Researcher: A lone histidine sits in a loop between helices at this site on the target, a DUF2442 domain-containing protein from a Chlorobiales bacterium. The binder is a nanobody, numbered sequentially rather than by an antibody scheme.

Target sequence: MNTSANREPLAKMVSFGEHTFNVELEDGRILCVPYSWYPRLIGASKAQLENYRLIAGGEGISWEALDEDISIDGLIQGKADGTNFARKFWQAHPEHRPNFVRDSAA

Starting binder: QVQLVETGGGLVQAGGSLRLSCATSGFTSSNYLGGWYRQAPGKERELVASIFGGGLTNYADSVKGRFTISRDNAKNTISLEMNSLKPDDTAVYYCNIEPVTRGDEDNWGQGTQVTVSS

Predicted structure:
Amino acid sequence: MNTSANREPLAKMVSFGEHTFNVELEDGRILCVPYSWYPRLIGASKAQLENYRLIAGGEGISWEALDEDISIDGLIQGKADGTNFARKFWQAHPEHRPNFVRDSAA
Amino acid sequence: QVQLVETGGGLVQAGGSLRLSCATSGFTSSNYLGGWYRQAPGKERELVASIFGGGLTNYADSVKGRFTISRDNAKNTISLEMNSLKPDDTAVYYCNIEPVTRGDEDNWGQGTQVTVSS
């Protein structure tokens, strides 16, 4: 077992609020993340959101049914969804667009 | 490749109703952003309505309360029910989808003409 090489925080559970989800880390911190950063999660039922799994020993969170994988390192670095799907979603639903995403017409 | 076929357009008197339908194929996921857009001659294409997930919807202000977007995942269709139609609703209507897993290609069908006479 090599616990000294694993310095990055690992997720141990995820909980779901109305506009945000919370990622509890093994070190006791809680990351509060807006769904708007990951549009694939918007509109999912609570049952669909709760049907997640931790991957790579807690380095990531996967929602297979929603086709979403999120890395804990990416969350800590402030990385939102960078895909074309997210761009198109935010154009169609601008009330969910994060303020750091540019408002561009296609 | 995603394929889109719009139907249901036509000529209708003001105050009337139409139901547009969009048959979609070429993907297997129910996770997609669906939408209806319209373009009148000499104008830019505008979003009319969008739907995502289990029922997240958005509507252009000009159609709120009159139009309803819906989706039937079993039939792979997206529909637009249009009530209380006005001459200003006259346009070619297009559907579009963006699957969560698909690449960057933007696909539009030929559209369906809606003409509202006064």

Modeller: All structures and outcomes here are predictions, untested at the bench. Each candidate is compared with the parent, the best design so far. Initially, the binder's CDR1 and CDR2 loops cover the target's helical Phe85 and Phe89 and that histidine, His93, while CDR3 reaches target Arg40, Asp67 and Lys88.

Researcher: Binder Ser50 hydrogen-bonds to target His93, Leu56 rests on Phe89 and His93, and Glu98 touches Phe85 and pairs with Lys88. Characterise the effect of Ser50→Gly/Leu56→Tyr/Glu98→Asp.

Modeller: Predicted binding suffers, and no reliable pose emerges. Glycine removes a hydroxyl, tyrosine adds bulk and aspartate shortens the acid's reach; any could be responsible.

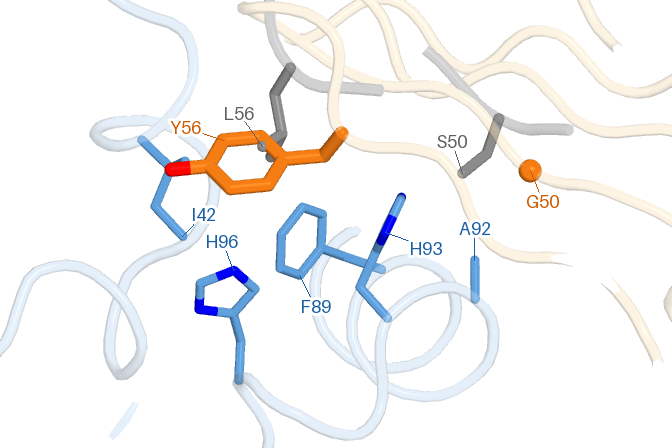
Leu56→Tyr and Ser50→Gly near target Phe89, Ala92 and His93, with old side chains gray, new ones orange and target residues blue. The close-ups each come from a single predicted structure, whose polar contacts are dashed; the text counts only contacts that most of the models share.

Researcher: Leu33 in CDR1 lies against target Phe85, Lys88, Phe89 and Ala92. Tighter or looser after Leu33→Ile/Ser50→Thr?

Modeller: Looser, the prediction says, with the placement uncertain. Both swaps branch next to the backbone, which may crowd a snug surface.

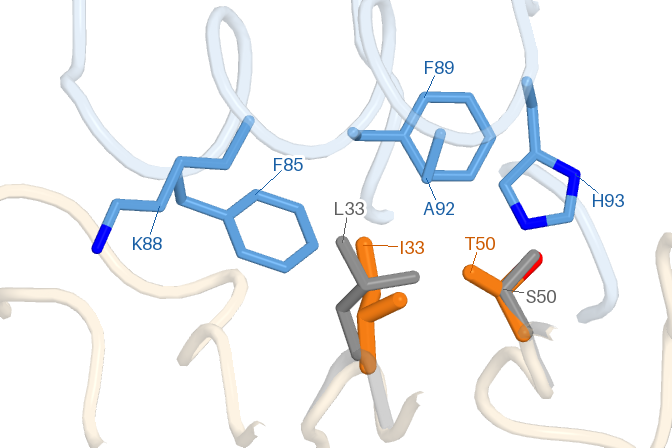
Leu33→Ile and Ser50→Thr, laid onto the parent's pose, near target Phe85, Phe89 and His93.

Researcher: Pro99 in CDR3 only grazes target Phe85. Your verdict on Leu56→Asn/Pro99→Ile: help, hindrance or neither?

Modeller: A predicted hindrance, without a dependable pose. Polar asparagine may cover the target's rings poorly, and losing proline could loosen CDR3.

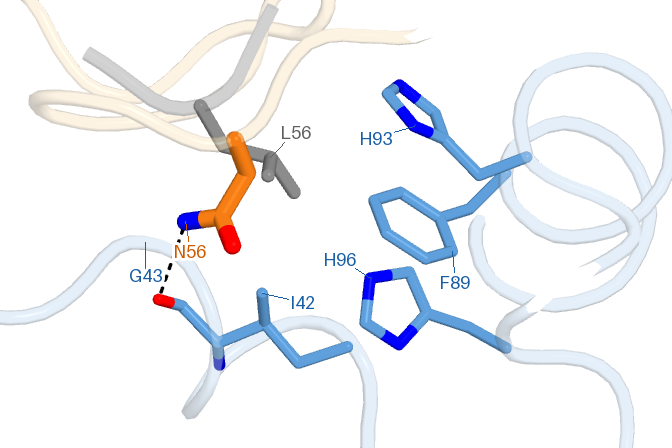
Leu56→Asn near target Phe89, His93 and His96.

Researcher: Both binder leucines, 33 and 56, touch target Phe89. Label Leu33→Ile/Leu56→Tyr as gain, loss or neutral.

Modeller: A computed loss, again without a trustworthy placement. Both remain largely hydrophobic, so shape may matter here.

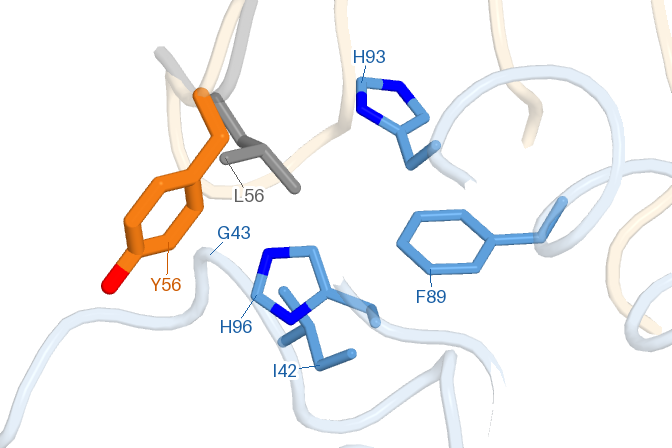
Leu56→Tyr, laid onto the parent's pose, near target Phe89, His93 and His96.

Researcher: Thr57 in CDR2 brushes target His93, while Arg102 and Asp104 in CDR3 hold no steady contact. What does Thr57→Leu/Arg102→Lys/Asp104→Gly do?

Modeller: Predicted binding is essentially unaltered, so the parent stays. Lys102 lies against target Asp67 and hydrogen-bonds to it through its backbone, without evident net benefit. Leu57 and Gly104 stay peripheral.

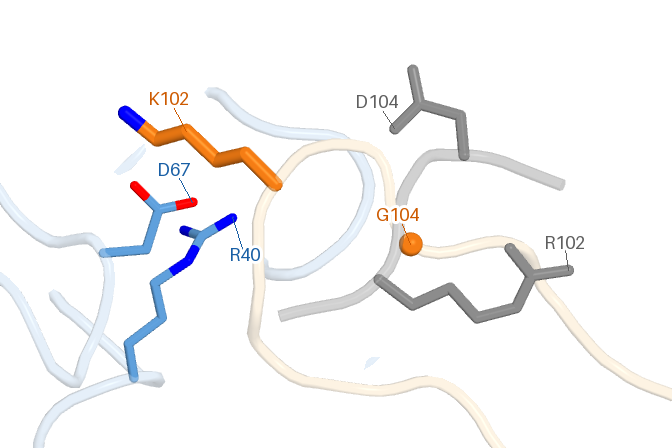
Arg102→Lys and Asp104→Gly near target Arg40 and Asp67, with the parent laid onto the new pose.

Researcher: Ser50 has its bond to target His93, and Gly53 in CDR2 skims target Gly43. Tighter or looser with Ser50→Ile/Gly53→Lys?

Modeller: Looser by prediction, with no credible pose. Isoleucine cannot supply that side-chain bond, and lysine may need more room than is available.

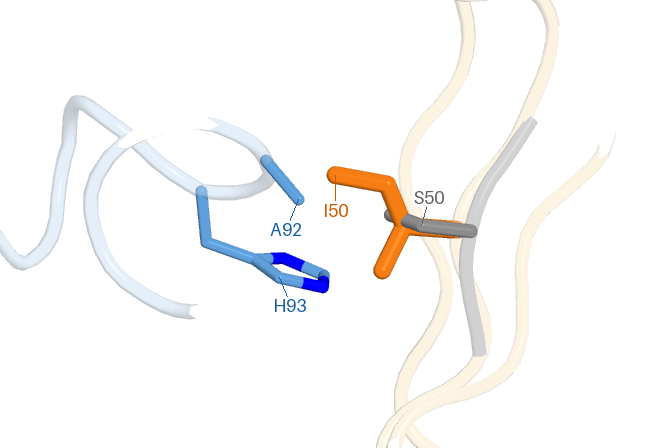
Ser50→Ile, laid onto the parent's pose, near target Ala92 and His93.

Researcher: Phe52 in CDR2 nestles among target Pro39, Arg40, Ile42, Phe85 and Phe89; Gly103 has no steady partner. Does Ser50→Arg/Phe52→Trp/Gly103→Thr/Asp104→Gln help or hinder?

Modeller: It hinders in the model, and the pose is unresolved. Enlarging both 50 and 52 could overfill the interface, though the CDR3 swaps may contribute.

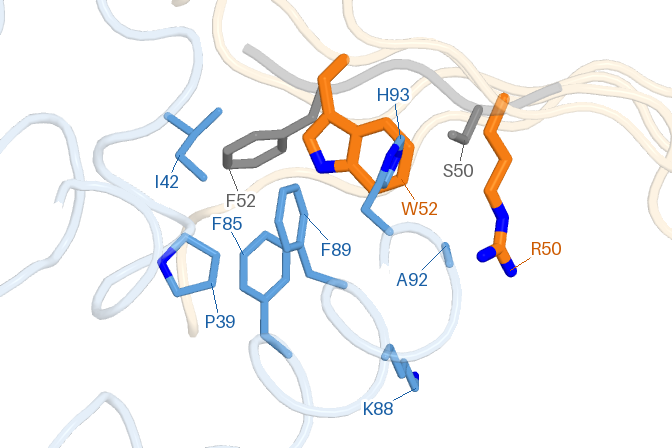
Phe52→Trp and Ser50→Arg near target Pro39, Ile42, Phe89 and His93.

Researcher: Asn31 in CDR1 hydrogen-bonds to the backbone of target Ala65, and Thr101 leans on Asp67. Gain, loss or neutral for Asn31→Leu/Thr101→Ser/Arg102→Lys/Gly103→Asp?

Modeller: A predicted gain, and this becomes the parent. Leu31 trades the bond for packing on target Gly43, Ser101 eases off Asp67, and Lys102 engages it as before. Asp103 finds no partner. Leucine may suit glycine's exposed helix surface, but no swap is isolated, and Lys102 already appeared in a neutral candidate.

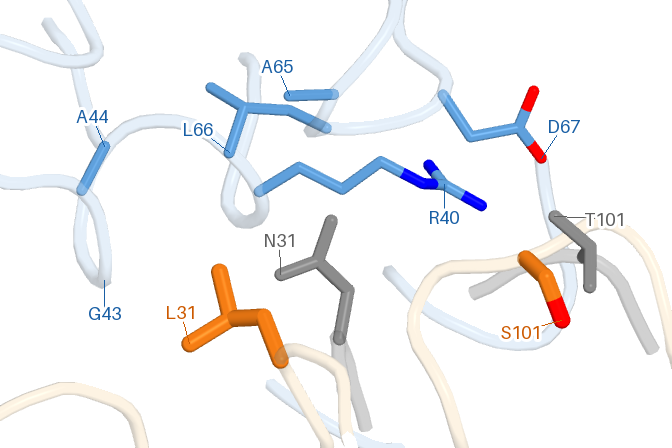
Asn31→Leu and Thr101→Ser near target Gly43, Ala65 and Asp67.

Researcher: Leu33 and Leu56 still flank target Phe89. Characterise Leu33→Tyr/Leu56→Phe.

Modeller: Predicted binding suffers badly, and no convincing pose remains. Aromatic rings can pack well together, but these may be too big for the spaces leucine fills.

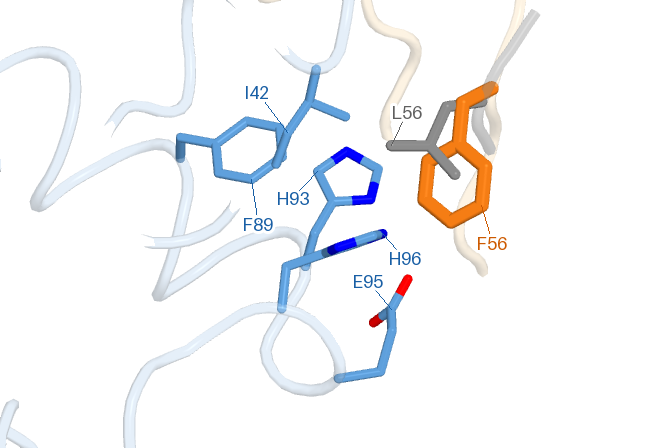
Leu56→Phe, laid onto the parent's pose, near target Phe89, His93 and His96.

Researcher: Take those leucines again, plus Gly53 by target Gly43 and Lys102 on Asp67. Tighter or looser after Leu33→Val/Gly53→Asn/Leu56→Ile/Lys102→His?

Modeller: Much looser, as modelled, with no settled placement. Valine and isoleucine may fit Phe89 poorly, though the other swaps cloud the cause.

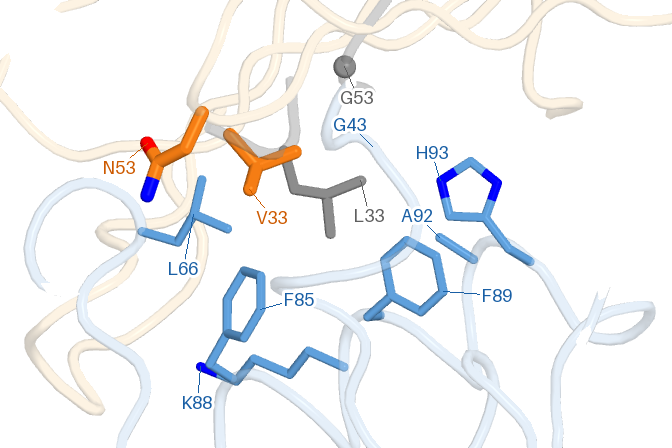
Leu33→Val and Gly53→Asn near target Gly43, Phe85 and Phe89.

Researcher: Ile51 in CDR2 hardly reaches target His93, and Ser101 hardly reaches Asp67. Your verdict on Ile51→Asn/Ser101→Ile?

Modeller: Neither help nor hindrance is predicted, so the parent stands. Asn51 stays marginal and Ile101 packs on Asp67, but Leu33 leaves target Phe85 and binder Asn96 loses a hydrogen bond to Lys88. These changes may cancel.

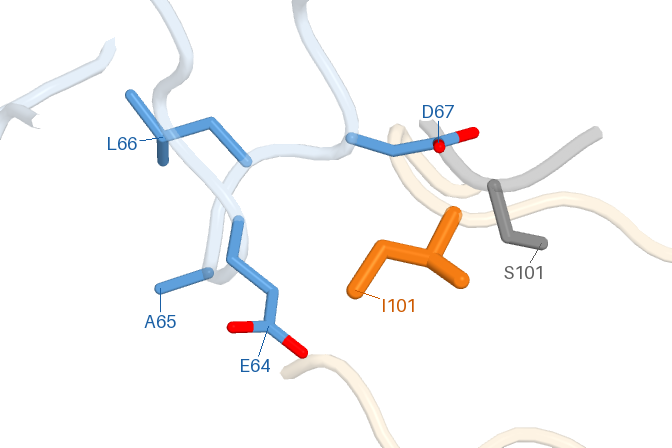
Ser101→Ile near target Ala65, Leu66 and Asp67.

Researcher: In the parent's CDR3, Asn96 has that bond, and Glu98 touches target Phe85 and Lys88. How would you label Asn96→Trp/Glu98→Tyr?

Modeller: A computed gain, giving a new parent. Tyr98 spreads across target Asn84, Phe85 and Lys88, whereas Trp96 gives up the bond and merely grazes Ala92. Binder Asn58 gains contact with His93, while Leu31 leaves Gly43 and Leu33 leaves Phe85. Tyrosine is the likelier contributor, since its ring can cover both phenylalanine and lysine's hydrocarbon stem.

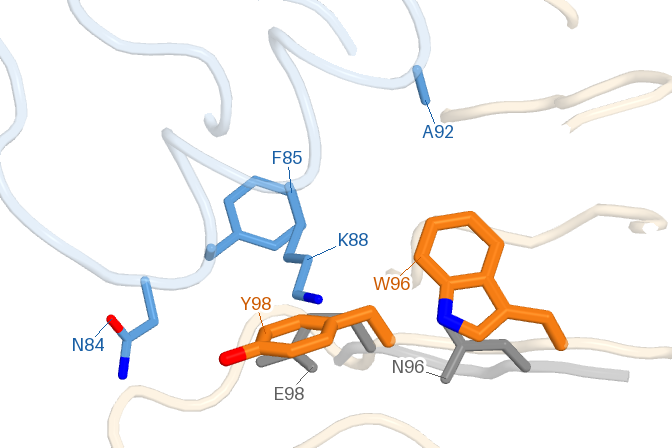
Glu98→Tyr and Asn96→Trp near target Asn84, Phe85, Lys88 and Ala92.

Researcher: Leu56 now touches target Phe89, His93 and His96, and Asp106 in CDR3 forms a salt bridge with Lys88. What is the effect of Leu56→Arg/Asp106→Gly?

Modeller: Predicted binding drops sharply, leaving the pose in doubt. Putting a charge against those rings could be costly, as could removing the lysine's acidic partner.

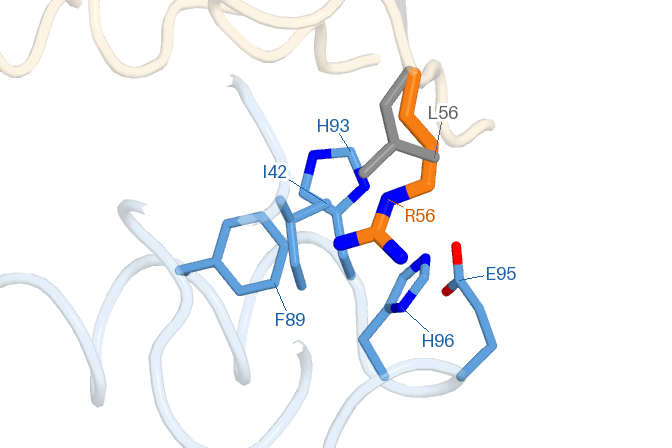
Leu56→Arg, laid onto the parent's pose, near target Phe89, His93 and His96.

Researcher: Val100 in CDR3 packs against target Arg40 and Phe85, its backbone hydrogen-bonding to Arg40; Ile51 remains marginal. Tighter or looser with Ile51→Val/Val100→Asp?

Modeller: Neither, really, in the prediction, and the parent is kept. Asp100 retains the packing and replaces the backbone bond with a salt bridge to Arg40, but sits near target Asp67, where repulsion may offset the attraction. Val51 changes little, and Leu33 regains Phe85 while losing Ala92.

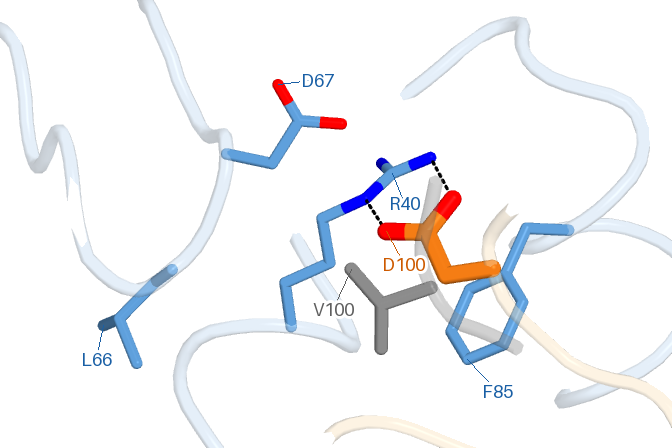
Val100→Asp near target Arg40, Asp67 and Phe85.

Researcher: Trp96 skims target Ala92, Pro99 skims Phe85, and Val100 holds Arg40. Help or hindrance from Trp96→Gln/Pro99→Glu/Val100→Trp?

Modeller: A large predicted hindrance, with no reliable pose. Tryptophan may not fit where the compact valine and aspartate do, or CDR3 may need proline's stiffness.

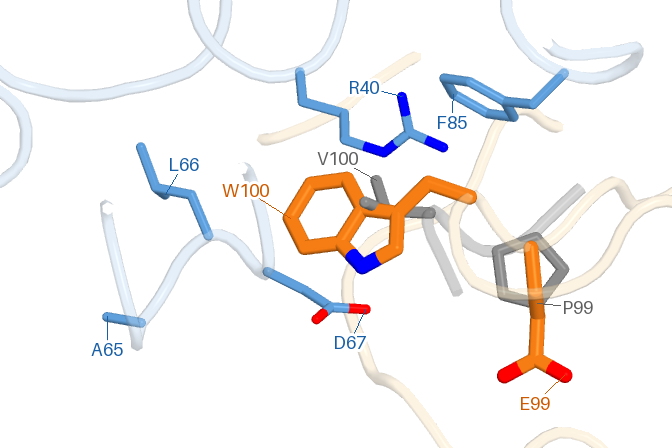
Val100→Trp and Pro99→Glu near target Arg40, Asp67 and Phe85.

Researcher: Leu31 currently rests on target Leu66, while Ile51 and Gly53 lightly touch His93 and Gly43 respectively. Label Leu31→Tyr/Ile51→Leu/Gly53→Asn.

Modeller: Neutral, as computed, so nothing carries forward. Tyr31 keeps Leu66 and hydrogen-bonds to the backbone of target Arg40, but binder Phe52 loses contact with Gly43. Leu51 and Asn53 touch only lightly. That tolerance suggests Asn53 was not the main problem in its earlier combination.

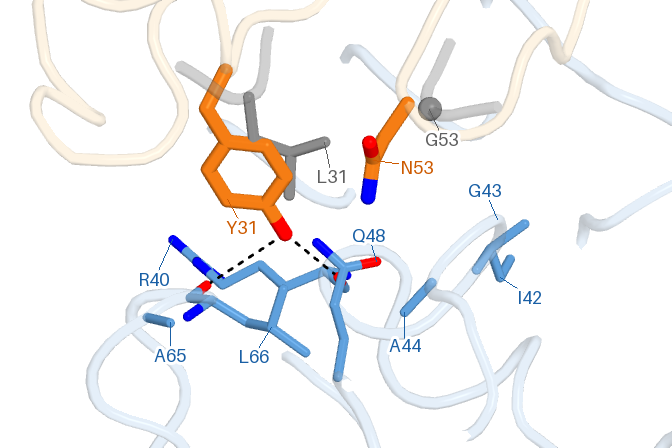
Leu31→Tyr and Gly53→Asn near target Arg40, Gly43 and Leu66.

Researcher: Gly55 in CDR2 and Asp104 lack steady contacts, and Trp96 only brushes target Ala92. Characterise Gly55→Lys/Trp96→Asn/Asp104→Gly.

Modeller: Predicted binding improves, making this the parent. The restored Asn96 hydrogen-bonds to target Lys88, while Lys55 and Gly104 find no lasting partner. Binder Leu31, Leu33 and Phe52 pick up target Gly43, Phe85 and Ile42 respectively, though Leu33's packing and Ser50's backbone bond at Ala92 disappear. Asparagine plausibly suits the lysine's tip better than tryptophan, but the swaps share the credit.

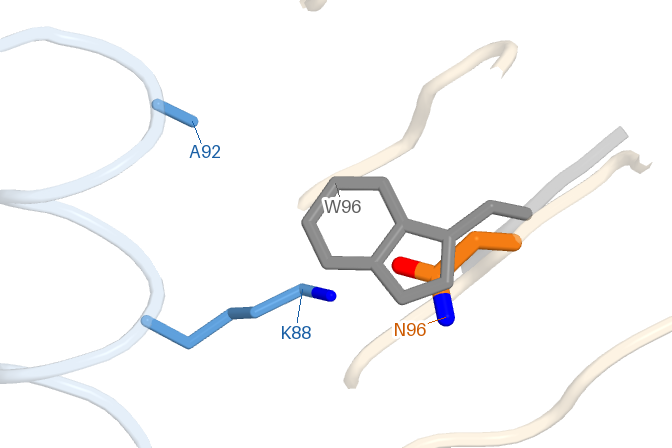
Trp96→Asn near target Lys88 and Ala92.

Researcher: Leu33 now contacts target Phe85, Lys88 and Phe89, while Glu105 in CDR3 has no steady partner. Tighter or looser after Leu33→Val/Glu105→Asp?

Modeller: Far looser, by prediction. Val33 keeps the phenylalanines but misses Lys88, and binder Asp106 stops packing on that lysine too. Asp105 remains unengaged, so valine's shorter reach is the likelier cause.

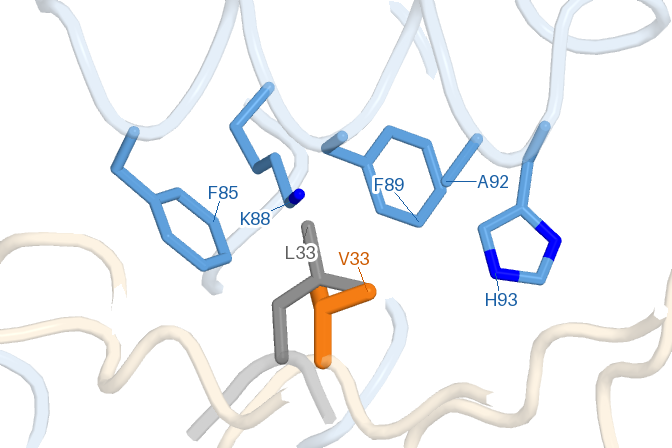
Leu33→Val near target Phe85, Lys88 and Phe89.

Researcher: From the same parent, where Thr57 grazes target His93, what is your verdict on Leu33→Val/Thr57→Leu/Glu105→Asp?

Modeller: A major hindrance in the model, and the binder shifts. Val33 again misses Lys88, which Asp105 only brushes. Leu57 takes over target Phe89 and His93 from Leu56, and framework Leu47 leaves Ala92. Binder Leu31, Phe52 and Lys55 gain contacts with target Ala44, Arg40 and the Ile42 backbone respectively, apparently without compensating.

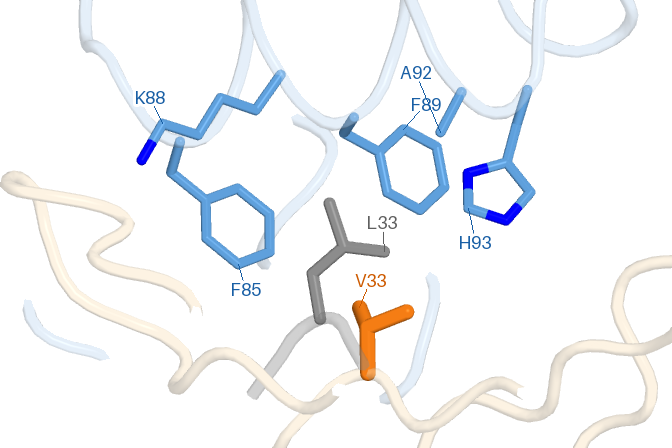
Leu33→Val beside target Phe85, Lys88, Phe89 and Ala92.

Researcher: Which design comes out best, and what does this target want?

Modeller: The best carries Asn31→Leu/Gly55→Lys/Glu98→Tyr/Thr101→Ser/Arg102→Lys/Gly103→Asp/Asp104→Gly. It is predicted to bind far better than the start, with moderate confidence in its interface.

Final binder: QVQLVETGGGLVQAGGSLRLSCATSGFTSSLYLGGWYRQAPGKERELVASIFGGKLTNYADSVKGRFTISRDNAKNTISLEMNSLKPDDTAVYYCNIYPVSKDGEDNWGQGTQVTVSS

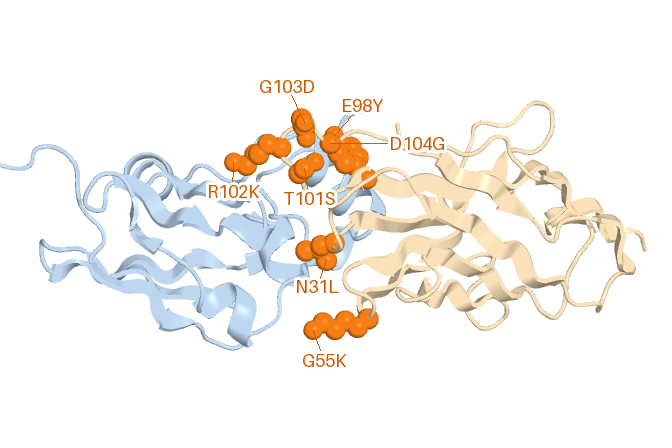
The whole final complex, target pale blue and binder pale orange, with side chains that differ from the start as orange spheres.

Modeller: The predictions favor closely fitted hydrophobic cover for target Phe85 and Phe89: binder Leu33, Phe52 and Leu56, extended by Tyr98. Target His93 is met by small, polar Ser50, and Ala92 by Leu47 and a hydrogen bond from Asn58 to its backbone. Target Lys88 takes packing along its stem, hydrogen bonds from Asn96 and framework Tyr37, and a salt bridge from Asp106. At the edges, the favored design has Leu31 on target Gly43, compact Val100 on Arg40, and Lys102 touching Asp67 and pairing with Asp69.

Binder positions 31 and 51 appear more forgiving. The predictions argue against shortening, enlarging or rebranching Leu33 and Leu56, replacing Ser50, adding bulk at 52 or 100, and losing Pro99 or Asp106, although each warning rests on swaps made in combination.